Student: The target is a polyhydroxyalkanoic acid system family protein from Rhodoblastus: MGQIVSVDVKHSLGAEEAKRRVQAGIEAMKEKYGEQLSVLQVDWSDMHADVVVGAMGHSLKGAFDFLPDCVRVSLELPWILAMIADKAKSLIAHKTENMLLLPPPPKA

The starting antibody Fv is: VH: QVQLVQSGAEVKKPGSSVKVSCKASGYTEFVIDAHWVRQAPGQGLEWIGYINLIEGETEYNQKFKDKATITADESTNTAYMELSSLRSEDTAVYYCARQALLLFYWGQGTLVTVSS VL: DIQMTQSPSTLSASVGDRVTITCSASSSVNSVHWYQQKPGKAPKLLIYTTSTRQSGVPARFSGSGSGTEFTLTISSLQPDDFATYYCHQFNSPSWTFGQGTKVEVK

Predicted structure:
């Protein structure tokens, strides 16, 4: 049995720009492998992404939903990892916020 | 891979204070908390408290609430613990430990000796 | 706070012995970590989330348990395994360690 951790990261970018920044951030993270987390798979659809992350020998399911005024990020934690739910929530919120703050090269 | 290096051993007199540092390097982007743990000579591990490196919040073991102050400097990746009003029973090795979700990285320890 | 009680406190064993260390929690926890500590060294993570070996930890180390009872097993003790072992809970706001189990030469 698992637990879903979910957070809404607010922005004023609009859904398309938020998606673009998160895509860039995820691509940057794919080059980084560590003991804590790595991105194993991302399946993109319109304003949604399904993610599989590797964490300490576990394969965890996550998702992004790109809304006009926020990015909704979720991660399913198996019961054996439930004790870190609050920390995982803080981490995914923090990382997503940073992705939204790192704009791609200038538009103009 | 996260590496933690603590400041060197200290010899202190009763009634004084000491500030121990713990600098992190390597892949620190997933490190969330900095914890402090002490081990008196011949004794087990005793949790002192922690600081949340993202939000700056602290929590302490009730035993150490009036003894220890935990801080962090994000610009230098360094956590600190200050112990006040030192007594001989505060003689111990003090470890920092950084939490990256389920993995904990430990510093080498700092011996604090309190003697007259 | 959740108390962690290890048994035994000291264990005398010979190379090749099967060693079992238990850790009892005062209330249910999701999982525990196990550490090995040698004199003058920081604790070394052996087993995380009850049963998963840390990278580089020999297969002779295993962990099991749930709820309030957890076990670390060394299937065939080696000279390098004489050390003190700690269980660690981190379910509550505070961390709690077991008091330690010293495994020493018989």
């Amino acid at each position: 049995m698992g637990q879903i951790v979910s957070v809404d990261v607010k922005h004023s970018l609009g859904a398309e720009e938020a998606k673009r920044r998160v895509q860039a951030g995820i691509e940057a993270m794919k080059e980084k492998y560590g003991e804590q987390l790595s991105v194993l798979q991302v399946d993109w659809s319109d304003m949604h992404a399904d993610v599989v992350v590797g964490a300490m020998g576990h394969s965890l399911k996550g998702a992004f939903d790109f809304l006009p005024d926020c990015v909704r990020v979720s991660l399913e934690l198996p019961w054996i990892l439930a004790m870190i739910a609050d920390k995982a929530k803080s981490l995914i919120a923090h990382k997503t916020e940073n992705m939204l703050l790192l704009p791609p090269p200038p538009k103009a | 891979q996260v590496q933690l290096v603590q400041s060197g051993a200290e010899v202190k007199k009763p009634g004084s204070s000491v500030k121990v540092s713990c600098k992190a390097s390597g892949y620190t982007e997933f490190v969330i908390d900095a914890h402090w743990v002490r081990q008196a000579p011949g004794q087990g591990l005793e949790w002192i408290g922690y600081i949340n490196l993202i939000e700056g919040e602290t929590e302490y073991n009730q035993k150490f609430k009036d003894k220890a102050t935990i801080t962090a400097d994000e610009s230098t990746n360094t956590a600190y613990m200050e112990l006040s009003s030192l007594r001989s029973e505060d003689t111990a090795v003090y470890y920092c430990a950084r939490q990256a979700l389920l993995l904990f990285y430990w510093g080498q320890g700092t011996l604090v000796t309190v003697s007259s | 706070d959740i108390q962690m009680t290890q048994s035994p406190s000291t264990l005398s064993a010979s190379v090749g012995d099967r060693v079992t260390i238990t850790c009892s929690a005062s209330s249910s926890v999701n999982s525990v970590h196990w550490y090995q500590q040698k004199p003058g060294k920081a604790p070394k993570l052996l087993i995380y989330t009850t049963s998963t070996r840390q990278s580089g930890v020999p297969a002779r180390f295993s962990g099991s348990g749930s709820g309030t009872e957890f076990t670390l097993t060394i299937s065939s003790l080696q000279p390098d395994d004489f050390a003190t072992y700690y269980c660690h809970q981190f379910n509550s706001p505070s961390w709690t360690f077991g008091q330690g189990t010293k495994v020493e030469v018989k």

How does it sit?

Tutor: The structures and outcomes here are predictions, with no measured affinities behind them. Numbering is sequential along each chain; antibody residues are marked heavy or light, and the rest are the target's. Heavy L101 and L102 in CDR-H3 lie against hydrophobic M56 and I84. In CDR-H1, heavy D33 forms a salt bridge with K87, while light F90 in CDR-L3 rests on M83.

Student: Heavy F30 touches M29, Q36, L37, L91 and K95, and heavy I54 meets S90 and H94. Do heavy F30L, D33T and I54V with light F90R weaken or strengthen association?

Tutor: They greatly weaken predicted association, leaving no reliable pose. Removing the acid facing K87 may contribute.

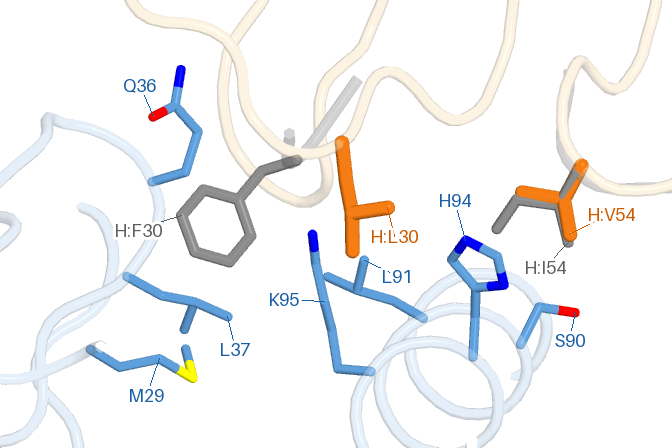
Heavy F30L and I54V overlaid on the baseline pose near M29, L37 and H94, with old side chains gray, new ones orange and target residues blue. Throughout, dashed lines are the polar contacts of just the one model drawn; some don't hold up in repeat predictions, and the text doesn't count them.

Student: Light S31 grazes I80 and M83. Does light S31A with heavy I54T improve binding, or is it a liability?

Tutor: It improves predicted binding and becomes the baseline. Heavy T54 keeps H94, light A31 grazes M83, and heavy Y27 and E29 gain Y33. Threonine may suit its polar surroundings, but neither edit is isolated.

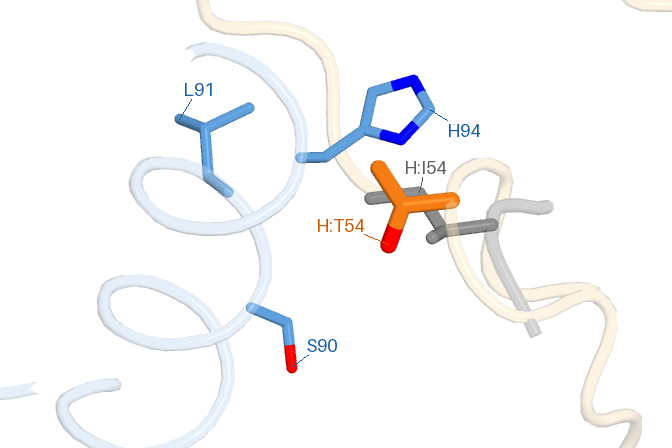
Heavy I54T beside S90, L91 and H94.

Student: Heavy I32 contacts K87 and L91. Would heavy I32Y outcompete the baseline?

Tutor: No, it is expected to lose. Tyrosine keeps only L91; its ring may be too bulky here.

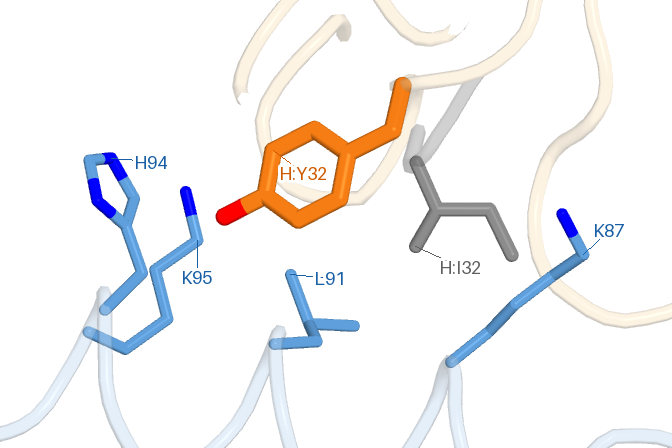
Heavy I32Y near K87 and L91.

Student: Heavy Q99 skims I84 and K87; light N30 meets M83. Does heavy Q99M with light N30S favour binding?

Tutor: It disfavours predicted binding. Methionine settles against K87, but the shorter serine hardly reaches M83, perhaps a poor trade.

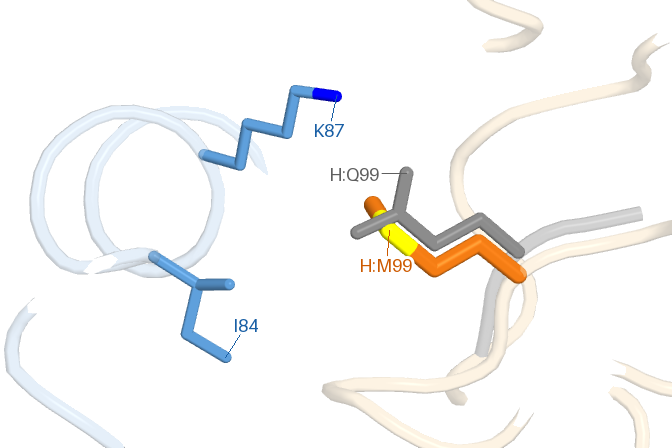
Heavy Q99M beside I84 and K87.

Student: Heavy Y27 lies against Y33 and hydrogen-bonds to S38. Does heavy Y27M weaken or strengthen association?

Tutor: Neither, as modelled, so the baseline stays. Methionine touches Y33, Q36 and L37, possibly offsetting the lost hydrogen bonds.

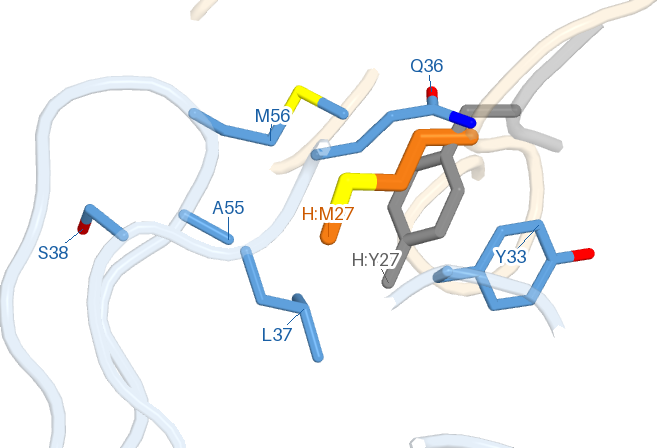
Heavy Y27M near Y33, Q36, L37 and S38.

Student: Is heavy Y27H an improvement or a liability?

Tutor: A predicted liability. Histidine contacts only Q36, apparently giving up Y33 and S38 without enough replacement packing.

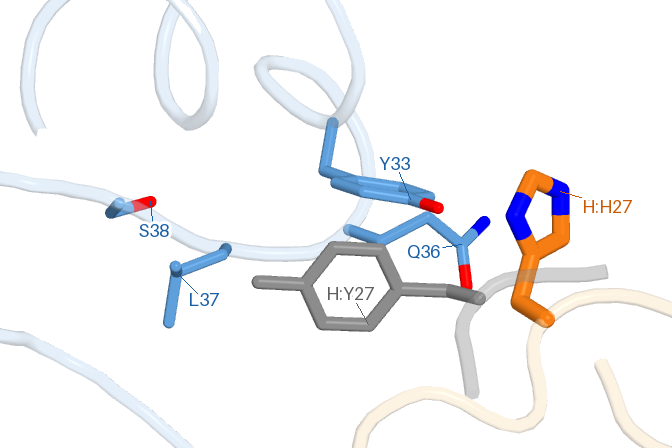
Heavy Y27H near Y33, Q36 and S38.

Student: Heavy L102 nestles among M56, I80, L81, M83 and I84; heavy L103 touches M56. Would heavy L102R with L103F outcompete the baseline?

Tutor: No, it is predicted to lose heavily, and its placement is uncertain. A charge in that hydrophobic patch is a likely cause, though the edits come together.

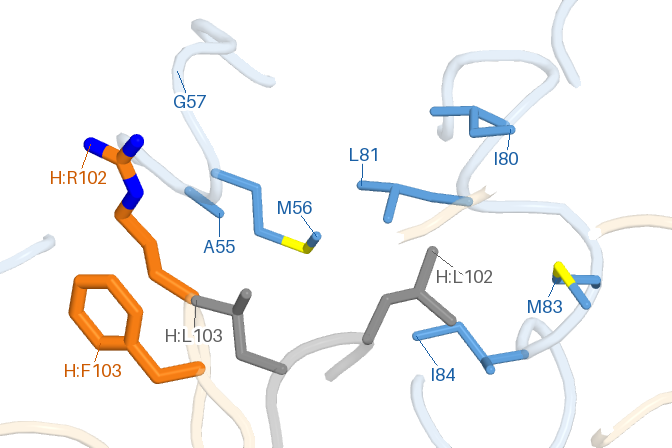
Heavy L102R and L103F overlaid on the baseline pose near M56, L81 and I84.

Student: Heavy E29 bonds with Y33 and K95, and heavy D33 with K87. Light A31 grazes M83, and light T49 meets I80. Do heavy E29D and D33N with light A31P and T49Y favour binding?

Tutor: They strongly disfavour computed binding, and no dependable pose emerges. Shortening one acid and neutralising another could disrupt the salt bridges; proline might also distort CDR-L1.

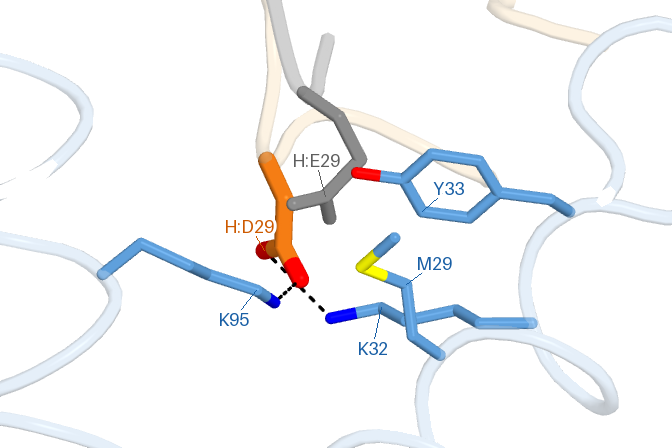
Heavy E29D with M29, K32, Y33 and K95.

Student: Heavy V31 skims L91, and light T52 has no stable partner. Light F90 rests on M83, which light N91 only brushes. Does heavy V31D with light T52N, F90W and N91L weaken or strengthen association?

Tutor: It greatly strengthens predicted association, and all four edits enter the baseline. Light W90 spans M83 and I84, and light L91 joins it on M83, while heavy D31 and light N52 make only glancing contact. Elsewhere, heavy E74 gains H94 and N98. Fuller hydrophobic coverage plausibly helps, though no single edit can take credit.

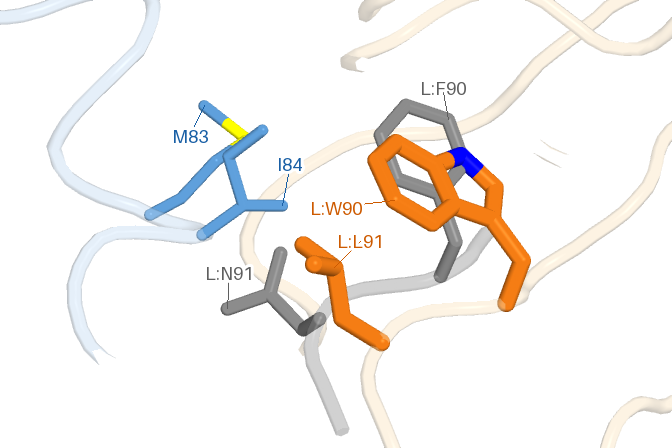
Light F90W and N91L beside M83 and I84.

Student: Heavy F30 now lies on S38, V53 and A55; heavy E55 hydrogen-bonds to S90. Is heavy F30L with E55Y an improvement or a liability?

Tutor: A large predicted liability. Leucine moves to Q36 and L37, and tyrosine touches S90 without the hydrogen bond. Either change could matter.

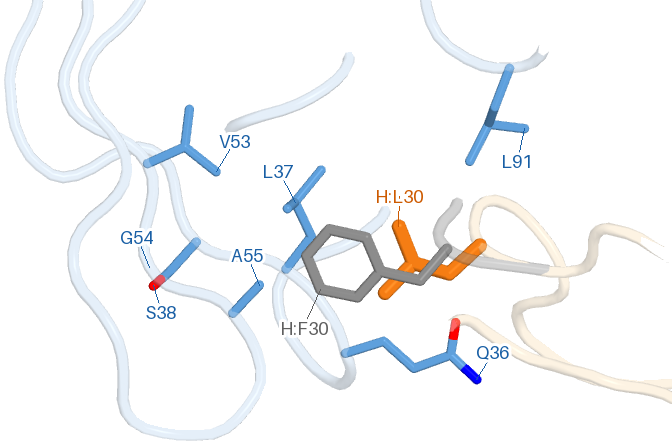
Heavy F30L near Q36, L37, V53 and A55.

Student: Light Y48 shares M56 with heavy L102 and L103. Would heavy F30L, L102I and L103F with light Y48F outcompete the baseline?

Tutor: No, this candidate is expected to fall far behind. The pose shifts: heavy L30 scarcely engages, heavy I102 keeps only L81, heavy F103 adds A55, and light F48 moves to H58. Shape seems to matter as well as hydrophobicity.

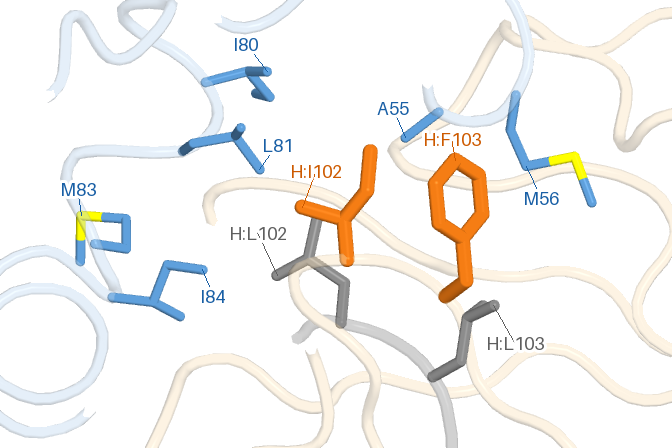
Heavy L102I and L103F near A55, M56 and L81.

Student: Heavy T28 brushes Y33, and heavy D31 brushes the target's L91. Do heavy T28V and D31F favour binding?

Tutor: They strongly disfavour modelled binding. Neither gains a firm contact, and heavy Y27 loses S38. The loop may be disturbed, but the contacts hardly explain so large a drop.

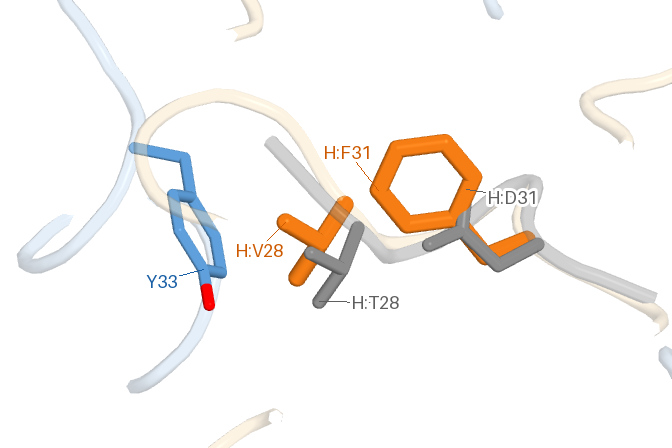
Heavy T28V and D31F with Y33.

Student: Heavy I32 now touches only K87. Does heavy I32Y weaken or strengthen association on this baseline?

Tutor: It sharply weakens predicted association. Tyrosine keeps K87 and adds I84, yet heavy Y27 loses S38, again suggesting that CDR-H1 accommodates this bulk poorly.

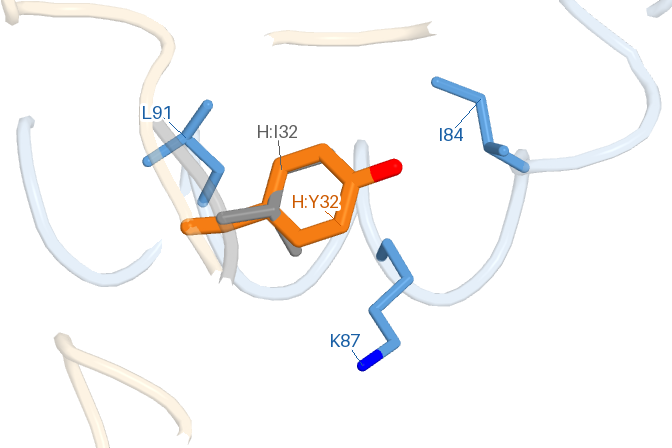
Heavy I32Y near I84, K87 and L91.

Student: Is heavy L102E, in the patch around M56 and I84, an improvement or a liability?

Tutor: A predicted liability. Glutamate hydrogen-bonds to H58 and keeps L81 but leaves the rest of the patch, which probably suits a charge poorly.

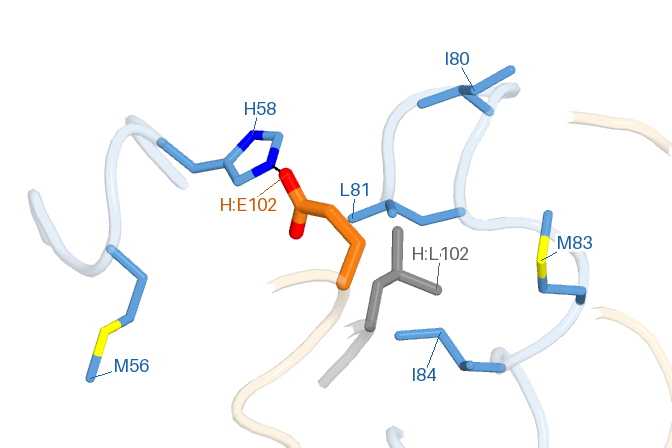
Heavy L102E near M56, H58 and L81.

Student: Heavy N52 has no lasting target contact. Would heavy N52D outcompete the baseline?

Tutor: Yes, it is predicted to, and it becomes the baseline. Aspartate joins heavy D33 in salt-bridging K87. This lone edit adds charge with little change in size, so the new pairing likely explains the gain.

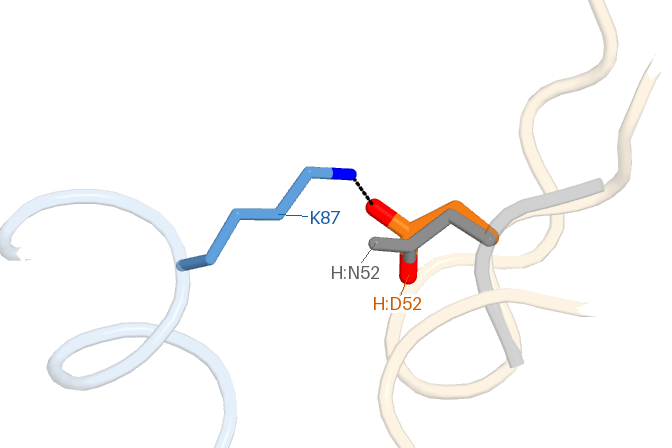
Heavy N52D beside K87.

Student: Heavy T54 touches the target's S90, L91 and H94, with a backbone hydrogen bond to H94. Light W90 and L91 cover M83; light S94 has no regular contact. Does heavy T54I with light W90F, L91D and S94P favour binding?

Tutor: It strongly disfavours predicted binding. Heavy I54 keeps the packing without the hydrogen bond, light F90 misses I84, light D91 hardly reaches M83, and light P94 stays unengaged. Thinner hydrophobic coverage may contribute.

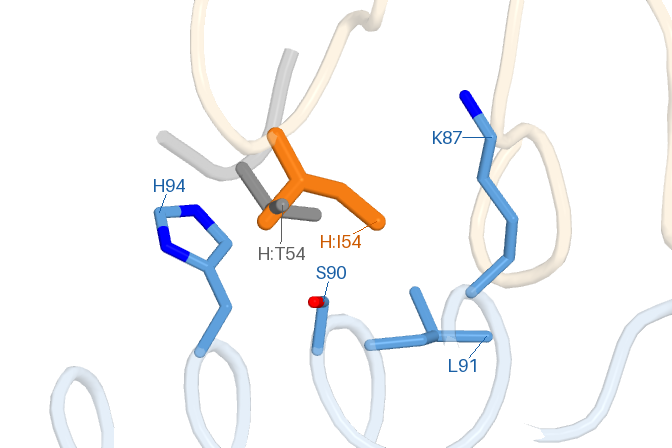
Heavy T54I near S90, L91 and H94.

Student: Heavy L53 grazes H94 beside heavy T54, heavy Q99 skims I84, and light L91 meets M83. Do heavy L53F, T54G and Q99R with light L91I weaken or strengthen association?

Tutor: They greatly weaken computed association, with no trustworthy pose to show why. Glycine might loosen CDR-H2, and arginine might repel K87.

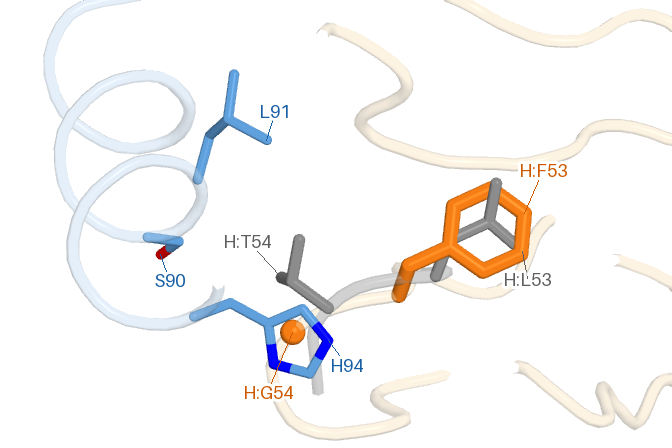
Heavy T54G and L53F with the target's S90, L91 and H94.

Student: Which candidate is best overall?

Tutor: The one carrying heavy V31D, N52D and I54T with light S31A, T52N, F90W and N91L. It is predicted to bind far better than the start, with a confidently modelled interface: VH: QVQLVQSGAEVKKPGSSVKVSCKASGYTEFDIDAHWVRQAPGQGLEWIGYIDLTEGETEYNQKFKDKATITADESTNTAYMELSSLRSEDTAVYYCARQALLLFYWGQGTLVTVSS VL: DIQMTQSPSTLSASVGDRVTITCSASSSVNAVHWYQQKPGKAPKLLIYTTSNRQSGVPARFSGSGSGTEFTLTISSLQPDDFATYYCHQWLSPSWTFGQGTKVEVK

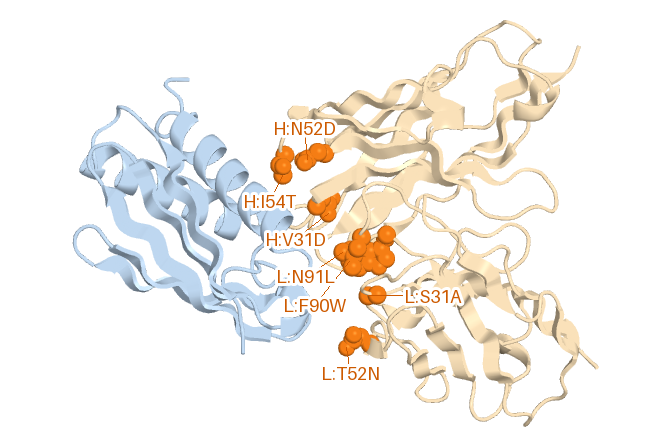
The final complex, with the target pale blue, the binder pale orange and side chains changed from the start as orange spheres.

Student: What does this target want from a binder?

Tutor: The predictions favour well-fitted hydrophobic side chains over M56 and the I80 to I84 stretch: leucines at heavy 101 to 103, tryptophan at light 90 and leucine at light 91, the last two judged only alongside other edits. They favour acids facing lysines, with heavy D33 and D52 at K87 and heavy E29 at K95. The preferred interface also sets heavy F30 against V53 and A55, heavy T54 against H94, and heavy Y27 against Y33 and S38, although methionine there does about as well on an earlier baseline. Avoid charge at heavy 102, tyrosine at heavy 32 and histidine at heavy 27, and be wary of combinations that shrink heavy F30 or neutralise heavy D33.